# Tuning an antibody Fv against isopentenyldiphosphate isomerase

The surface this Fv covers on isopentenyldiphosphate isomerase, from Actinomycetes, centres on a strand rich in aromatic side chains. An acidic patch adjoins it, and the surrounding loops present prolines and a mix of charges. Nothing here is measured: the structures and the effects on binding all come from computation.

Target sequence: MGELVERVDEQDHVVAVVDRGEAIRERWMHRVATIVCRDGDGRILVHRRPDDVSRFPGQFNWMLGGAVDVGESYEEAAVRELAEELGVHADPRFVLKFLCDGVISPYWLGLHEVVITVPVQPDPKEVAWFDWLTEPELEEIVRRSEFVPDAREAFDRYRALGAPSHPFG

Starting Fv: VH: EVQLVESGAEVKKPGSSVKVSCKASGGSFSRYLISWVRQAPGQGLEWMGRIFAILGLARYAQKFQGRVTITADESTSTAYMELSSLRSEDTAVYYCARNSPEYADIALDYWGQGTTVTVSS VL: QSALTQPASVSGSLGQSVTISCTGTSSYNVDDYPISWYQQHPGKAPNLMIYDSTRLSGVSNRFSGSKSGNTASLTISGLQAEDEADYYCSSVTLSQDIVFGGGTKLTVL

This is the structural model for those sequences.
């Protein structure tokens, strides 16, 4: 039951189409696209997941995102997820990709960025709370147990690139 | 039912500071956002800032940036607002209020009774 | 830095209807944001009445909120003496700061 995903290998090559729940149970690698949303001042949207979701209920994340659909690129998934979760129509720019040894199952994480200067319309089924945090504010809290564990690994890799200095449109 | 009870009235001299407390009962204080709103005599409402207690994350209106500090103590279910470098223009009633989770943490659904702060020489 | 403008006062007779406006600026379109309405009697804390178009539990259906163009409106029908109060509109900025209109004194004649 549930969504189909592309199973990938350790080089991020597609090897099969499988049920996402089965991929998690079998620990097969799949693809996830994430988006770091910045405002015009460079603050990052941090959100809290609803208490009634099946995964990481009530936990915080500095990225939005979801599984890449069958036949979808990371970039296409990022566009779709941004529209679904925040009601924003934009083209996030790719920043980095890495193999994440996630708490639930391993996956390839494709991290993207976008600047948002219009009001957001968060989907309450996905976003219970949000705020725009500066990077120092996020650094102070991202390791707390209230954050999705995978958010910490992604943040460390992002910071290592010096990504806040990259120009974005 | 959520209730917010503020500390008593204060009389202060210019240049000093005031710290108003707001004790919450009912519900899960760590998950509250608590705003502070003031009202000078005969004037309108003015949002000063808020805190998200679970994260200890405070936000301040630009007008008060640098003079206001908002904190929370989860063990006592109490939020605090401290305003420094007081001036006569800071004479007002100071309210705490909860940002309603039912209304996207925007609307303020429960209010304290207000704390009168008078700044005079 | 008020993004919301209200008339200073309005008046209406017992049993009539009155409308209180809350208007954005050229850079703040109220249609893009939820508008809240508060009632405040003298010496009391404000009381939240309406979030966008939703009345809070216990608020009379004589109170209704609407938006059209860059103006939000609170309409009070069947005016009663206890409706005499100050009324504030409120919303948020893009950065999630809360803003209030300047307030409107309603006099019931």
């Amino acid at each position: 039951m549930g969504e189909l995903v592309e199973r990938v290998d350790e080089q991020d090559h597609v090897v099969a189409v499988v049920d996402r729940g089965e991929a998690i149970r079998e620990r097969w690698m799949h693809r996830v696209a994430t988006i770091v949303c910045r405002d015009g001042d460079g603050r990052i949207l941090v959100h809290r997941r609803p208490d009634d979701v099946s995964r990481f209920p009530g936990q915080f994340n500095w990225m939005l995102g979801g599984a890449v659909d069958v036949g979808e690129s990371y970039e296409e998934a990022a566009v779709r997820e941004l529209a679904e979760e925040l009601g924003v129509h934009a083209d996030p720019r790719f920043v980095l990709k890495f193999l994440c040894d996630g708490v639930i199952s391993p996956y390839w994480l494709g991290l993207h960025e976008v600047v948002i200067t219009v009001p957001v319309q968060p989907d309450p089924k996905e976003v219970a709370w949000f705020d725009w945090l500066t990077e120092p504010e996020l650094e102070e809290i991202v390791r707390r147990s209230e954050f999705v564990p995978d958010a910490r690994e992604a943040f460390d890799r992002y910071r290592a690139l010096g990504a806040p200095s990259h120009p974005f449109g | 039912e959520v209730q917010l009870v503020e500390s008593g009235a204060e009389v202060k001299k210019p240049g000093s500071s005031v710290k108003v407390s707001c004790k919450a009962s009912g519900g899960s204080f760590s998950r509250y956002l608590i705003s502070w709103v003031r009202q000078a005599p005969g004037q309108g409402l003015e949002w000063m800032g808020r805190i998200f207690a679970i994260l200890g994350l405070a936000r301040y209106a630009q007008k008060f940036q640098g003079r206001v500090t908002i904190t929370a103590d989860e063990s006592t279910s109490t939020a605090y607002m401290e305003l420094s470098s007081l001036r006569s223009e800071d004479t007002a009633v100071y309210y705490c209020a909860r940002n309603s989770p039912e209304y996207a943490d925007i609307a303020l659904d429960y209010w304290g009774q207000g704390t009168t702060v008078t700044v005079s020489s | 830095q008020s993004a919301l403008t209200q008339p200073a006062s309005v008046s209406g007779s017992l049993g009539q209807s009155v409308t209180i406006s809350c208007t954005g600026t050229s850079s703040y379109n109220v249609d893009d944001y939820p508008i809240s309405w508060y009632q405040q009697h003298p010496g009391k804390a404000p009381n939240l009445m309406i979030y966008d178009s939703t009345r809070l539990s216990g608020v009379s259906n004589r109170f209704s909120g609407s938006k059209s163009g860059n103006t939000a409106s609170l309409t009070i029908s069947g005016l009663q003496a206890e409706d005499e109060a100050d009324y504030y509109c409120s919303s948020v900025t893009l950065s999630q700061d809360i803003v209030f209109g300047g307030g409107t004194k309603l006099t019931v004649l």

Numbering runs sequentially along each chain rather than by an antibody scheme. Binder residues are labelled heavy or light, and all others belong to the target.

In the starting model, heavy Leu33, Phe52, Leu55 and Leu57 gather around target Trp129. Heavy Arg50 and Arg59 pair with target Asp131, while the light chain covers target Val118, Pro119 and Phe130. Each variant is built on, and compared with, the best design so far, called the incumbent.

## Heavy L55Y

Benchmarked against the incumbent, the heavy L55Y variant ranks far lower for predicted binding. Heavy Leu55, in CDR-H2, nestles among target Phe60, Trp129 and Ile141. With tyrosine there, the complex cannot be placed reliably, so there are no new contacts to read. A rigid ring with a polar tip is probably too much for a niche that suits leucine.

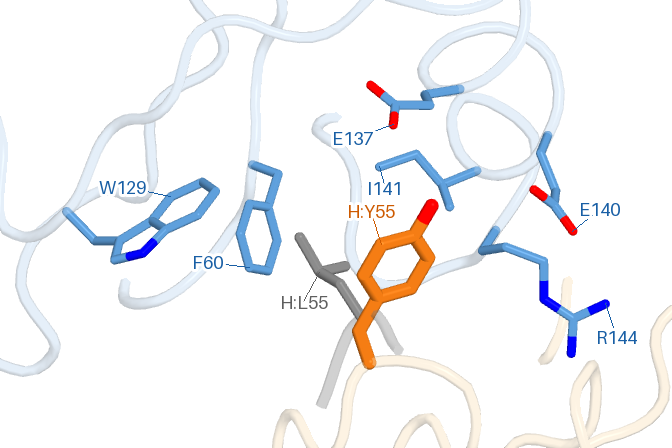
Heavy L55Y, with the old side chain in gray, the new one in orange, and target residues including Phe60, Trp129 and Ile141 in blue. Only one of the repeated predictions is pictured each time, with dashes for its possible hydrogen bonds; the text goes by what most predictions agree on, which may be fewer bonds.

## Heavy R50N

Following heavy R50N, the modelled complex shows impaired binding. Heavy Arg50 of CDR-H2 forms a salt bridge with target Asp131, whereas the shorter, neutral asparagine finds no lasting partner. Heavy Arg59 also loses its links to target Trp132 and Glu137. Some packing appears elsewhere, but apparently too little to replace the polar network.

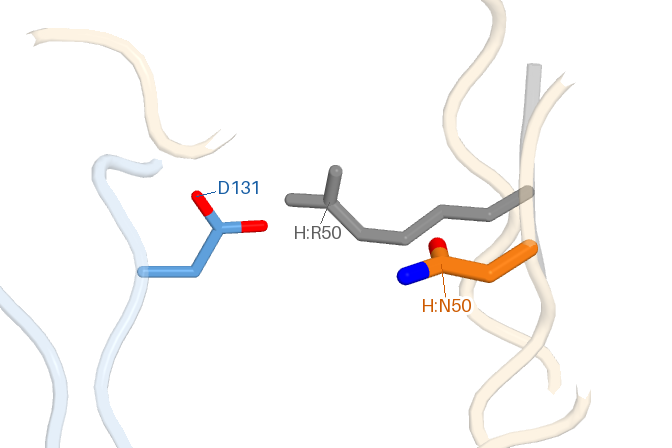
Heavy R50N beside target Asp131.

## Light S95G

Light S95G, in CDR-L3, is predicted to weaken binding. The serine only grazes target Asp131, and the glycine only grazes Trp132. The larger changes are indirect: heavy Leu57 leaves target Trp129, and heavy Arg59 loses Glu137 and sits near the like charge of target Arg43. Glycine may loosen a loop that helps position its neighbours.

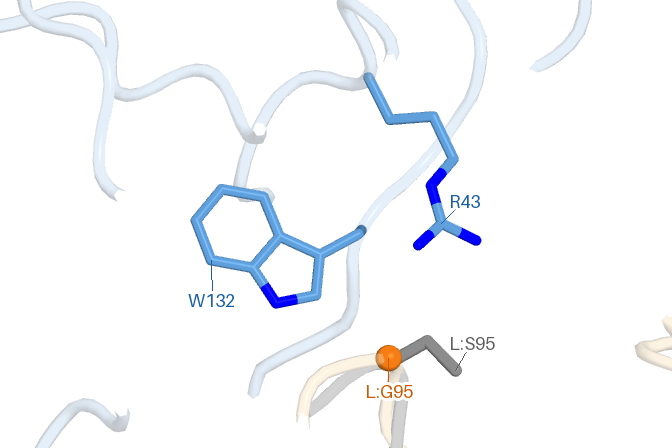
Light S95G with target Arg43 and Trp132.

## Heavy L33E with light Y33D and S95N

With heavy L33E, light Y33D and light S95N present, the binder's hold is expected to loosen sharply. In the incumbent, heavy Leu33 rests on target Trp129, light Tyr33 lies against Pro119, and light Ser95 skims Asp131. The variant yields no trustworthy arrangement. Carboxylates are costly to bury against nonpolar rings, which could explain the result, though no single mutation can be blamed.

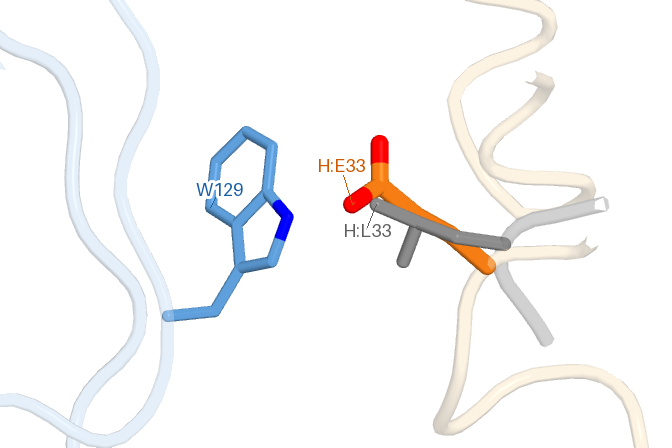
Heavy L33E next to target Trp129.

## Heavy R59Y

The binder with heavy R59Y is predicted to bind far less avidly than the incumbent. Heavy Arg59, in CDR-H2, bridges target Asp131 and Glu137 and hydrogen bonds to the Trp132 backbone. With tyrosine, the binding mode becomes uncertain. The acidic patch likely needs the charge and spread of hydrogen bond donors that arginine supplies.

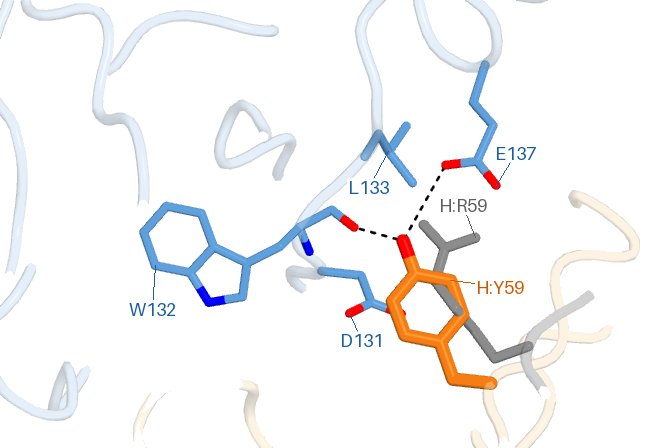
Heavy R59Y with target Asp131, Trp132, Leu133 and Glu137.

## Heavy L55D and L57Y with light D32E

Combine heavy L55D, heavy L57Y and light D32E, and computed binding drops steeply. The original leucines together cover target Phe60, Trp129, Leu133 and Ile141, while light Asp32 meets Pro119. No dependable complex emerges afterwards. Adding charge and bulk to the hydrophobic patch is a plausible cause, but the mutations are not tested separately.

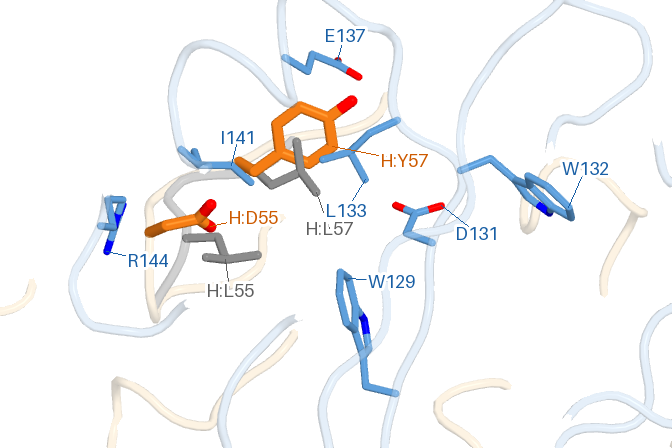
Heavy L55D and L57Y, overlaid on the earlier design's pose, near target Trp129, Leu133 and Ile141.

## Heavy L57T

Against the incumbent, heavy L57T ranks much lower for predicted binding. Heavy Leu57 of CDR-H2 spans target Trp129 and Leu133, and the threonine variant has no well-defined placement. Shorter, more polar and branched near the backbone, threonine probably cannot cover the same surface. The starting design remains the incumbent.

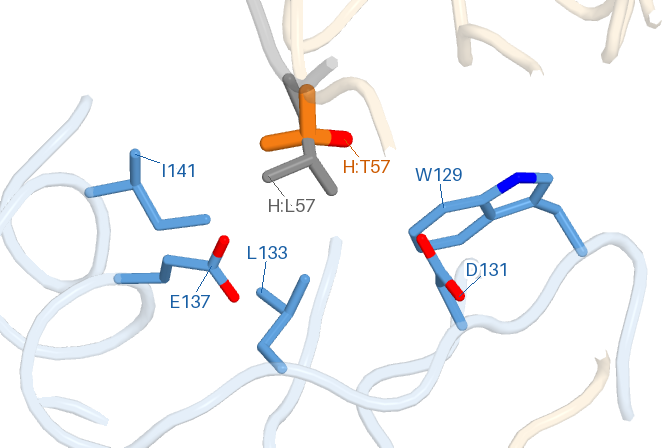
Heavy L57T among target Trp129, Asp131, Leu133, Glu137 and Ile141.

## Heavy I54A

After heavy I54A, the complex shows improved binding in the model. Heavy Ile54, in CDR-H2, makes a backbone hydrogen bond to target Arg144, which fades to a marginal contact with alanine. Heavy Leu57 meanwhile gains contact with target Asp131. These changes do not clearly explain the gain, although less bulk may let the loop settle better. The mutation is carried forward.

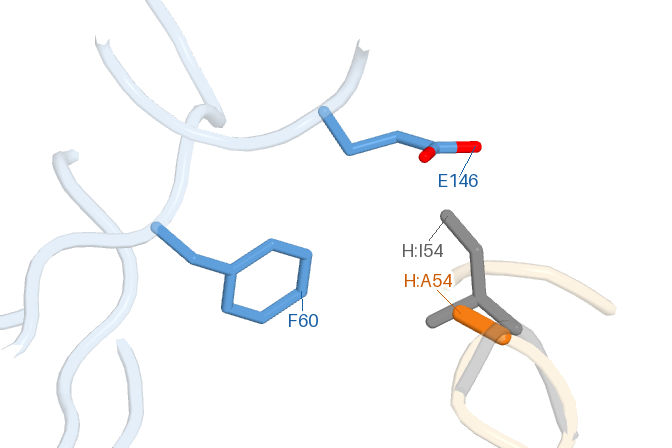
Heavy I54A with target Phe60 and Glu146.

## Heavy L33A, F52M and D105G

Heavy L33A, F52M and D105G, one in each heavy CDR, together strengthen predicted binding. Heavy Ala33 largely gives up the leucine's contact with target Trp129, while heavy Met52 keeps the phenylalanine's partners, Phe60 and Trp129. Where heavy Asp105 only brushes target Ala128 and Trp129, glycine forms a main-chain hydrogen bond with the Ala128 backbone.

New packing also joins heavy Ala54 to target Phe60, heavy Arg59 to Asp131, and heavy Ala104 to Pro122. Smaller or more flexible residues may let the loops approach the strand more closely. The credit belongs to the set, and all three mutations enter the incumbent.

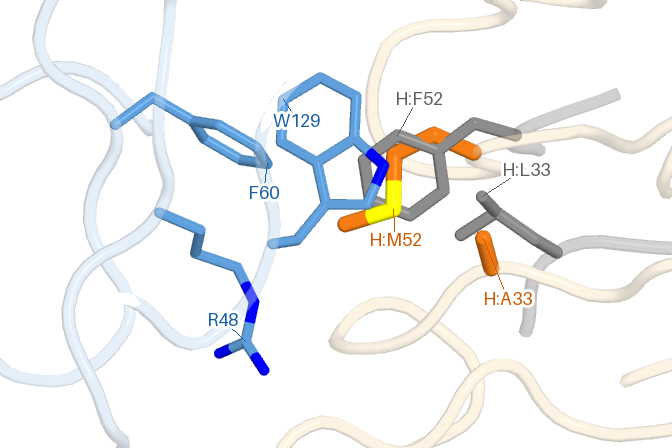
Heavy F52M and L33A with target Arg48, Phe60 and Trp129.

## Light D32G

With light D32G in place, the binder's grip is expected to stay about the same. Light Asp32, in CDR-L1, leans on target Pro119 and now also makes a backbone hydrogen bond to Gln121. Glycine drops the packing but keeps that bond, suggesting that the side chain adds little. The incumbent keeps its aspartate.

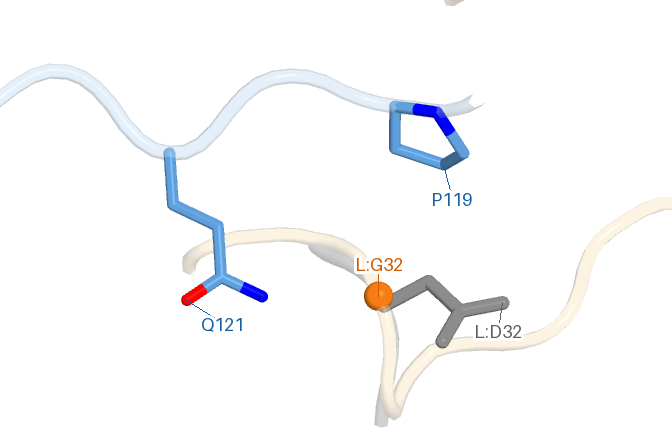
Light D32G beside target Pro119 and Gln121.

## Heavy R31K

The binder with heavy R31K is expected to bind about as avidly as the incumbent. At this CDR-H1 position, lysine preserves the salt bridge to target Asp51, though not the packing against it. Both residues touch the like-charged target Arg48 and make a backbone hydrogen bond to it. Either cation seems adequate, and the arginine stays.

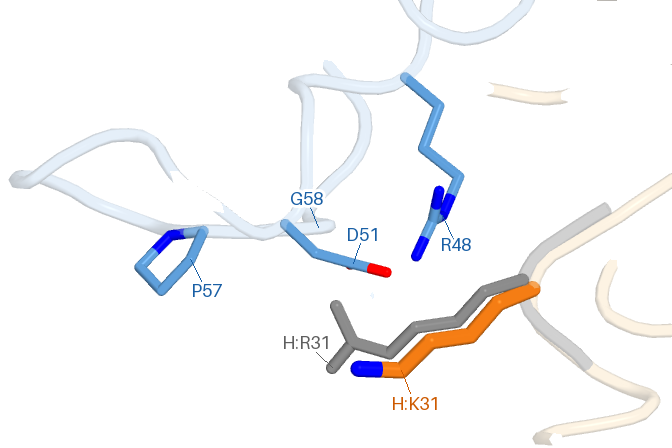
Heavy R31K with target Arg48, Asp51, Pro57 and Gly58.

## Heavy S100Y

Try heavy S100Y, and modelled binding falls sharply. Heavy Ser100, in CDR-H3, scarcely reaches target Ala128, and tyrosine finds no stable contact. Heavy Ala104 picks up target Phe130, but the hydrogen bonds from heavy Gly105 to Ala128 and from light Asp32 to Gln121 disappear. The large ring probably distorts the loop.

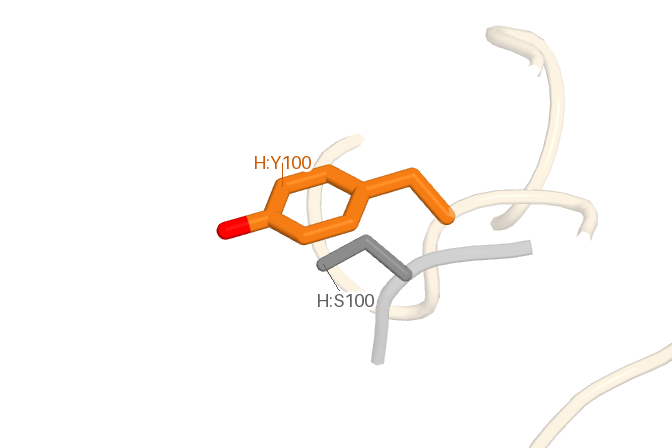
Heavy S100Y, with no target residue near enough to draw.

## Light Q96N

Compared with the incumbent, light Q96N ranks higher for predicted binding. Light Gln96, in CDR-L3, lies against target Phe130. Asparagine keeps that contact and adds a hydrogen bond to the Phe130 backbone, presumably because the shorter side chain positions its amide better. Heavy Ile106 also meets target Phe130, while heavy Arg59 loses its packing against Asp131. This variant becomes the incumbent.

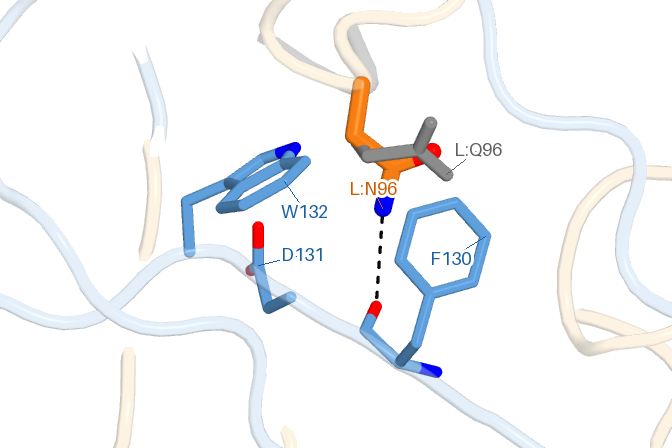
Light Q96N with target Phe130, Asp131 and Trp132.

## Light L94Y

Following light L94Y, computed binding is essentially unchanged. Light Leu94 of CDR-L3 covers target Val118 and Pro119. Tyrosine does too, and also reaches target Asp39 and hydrogen bonds to the Ile116 backbone. The extra contacts bring no evident gain, so the site appears simply to tolerate a larger residue. Leucine is retained.

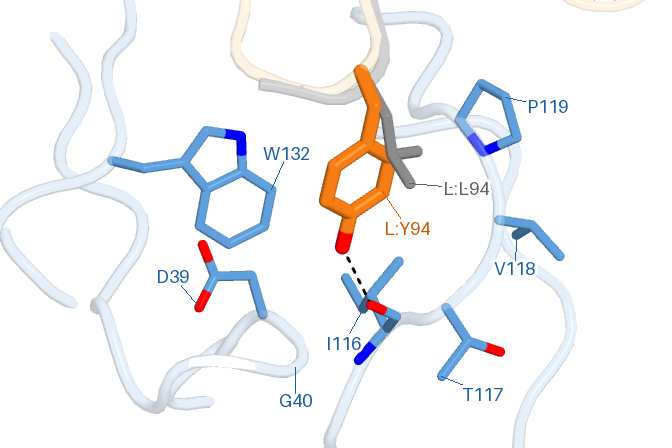
Light L94Y near target Asp39, Ile116, Val118 and Pro119.

## Heavy S100Y on the light Q96N background

Heavy S100Y, now made in the updated incumbent, again greatly weakens predicted binding. The serine's faint contact with target Ala128 goes, and tyrosine gains no consistent partner. Heavy Gly105 once more loses its bond to Ala128, and heavy Ile106 comes off target Phe130. The repeat supports the idea that bulk here pushes CDR-H3 out of position.

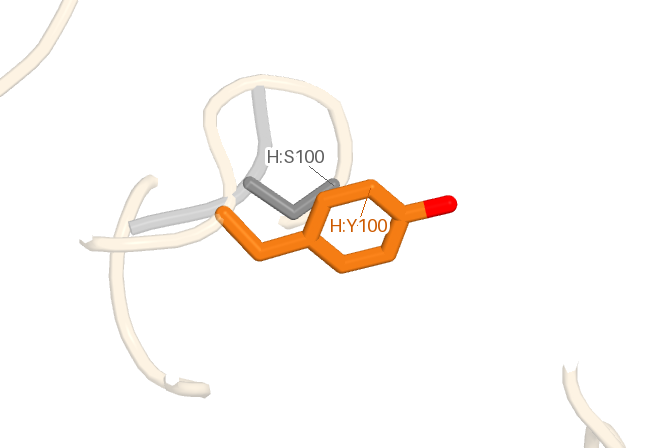
Heavy S100Y in this background, with no target residue within drawing range.

## Light N96K

Provided light N96K is present, the binder's hold is predicted to loosen. Like asparagine, lysine contacts target Phe130 and hydrogen bonds to its backbone, and heavy Leu57 even gains contact with Asp131. The contacts therefore do not explain the loss, although partly burying a charge might. Asparagine stays.

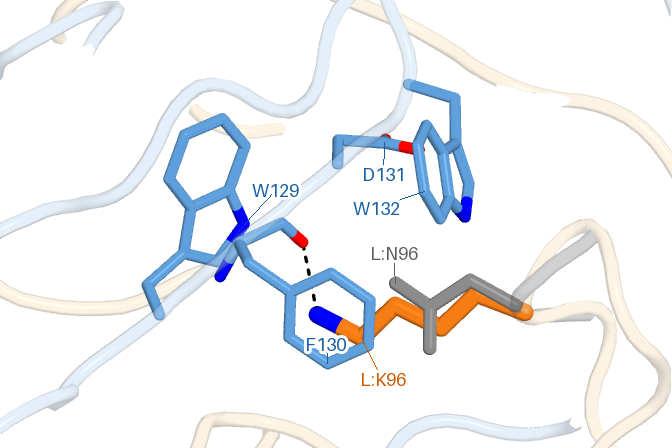
Light N96K with target Trp129, Phe130, Asp131 and Trp132.

## The resulting design

The best design carries heavy L33A, F52M, I54A and D105G plus light Q96N. It ranks far above the start for predicted binding, and its interface is modelled with confidence.

Final Fv: VH: EVQLVESGAEVKKPGSSVKVSCKASGGSFSRYAISWVRQAPGQGLEWMGRIMAALGLARYAQKFQGRVTITADESTSTAYMELSSLRSEDTAVYYCARNSPEYAGIALDYWGQGTTVTVSS VL: QSALTQPASVSGSLGQSVTISCTGTSSYNVDDYPISWYQQHPGKAPNLMIYDSTRLSGVSNRFSGSKSGNTASLTISGLQAEDEADYYCSSVTLSNDIVFGGGTKLTVL

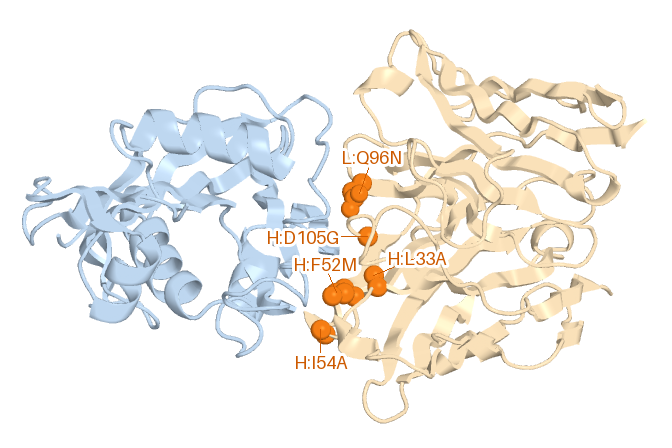
The whole final complex, with the target in pale blue, the binder in pale orange, and side chains that differ from the start as orange spheres.

## What this target wants from a binder

The predictions favor a hydrophobic CDR-H2 over target Phe60, Trp129, Leu133 and Ile141, with leucines at heavy 55 and 57, methionine accepted at heavy 52, and a small residue at heavy 54. Alongside, they favor heavy Arg50 and Arg59 for the acidic patch of Asp131 and Glu137.

Along the target strand, they favor access to the backbone: heavy Gly105, introduced together with heavy Ala33 and Met52, bonds to Ala128, and light Asn96 bonds to Phe130. The rim looks more forgiving, accepting lysine at heavy 31, glycine at light 32 and tyrosine at light 94.

The models argue against making either CDR-H2 leucine more polar, or replacing either CDR-H2 arginine with a neutral residue. They also disfavor lysine at light 96, glycine at light 95 and tyrosine at heavy 100. The serines at those last two positions hardly meet the target, yet they appear to support the loops that do.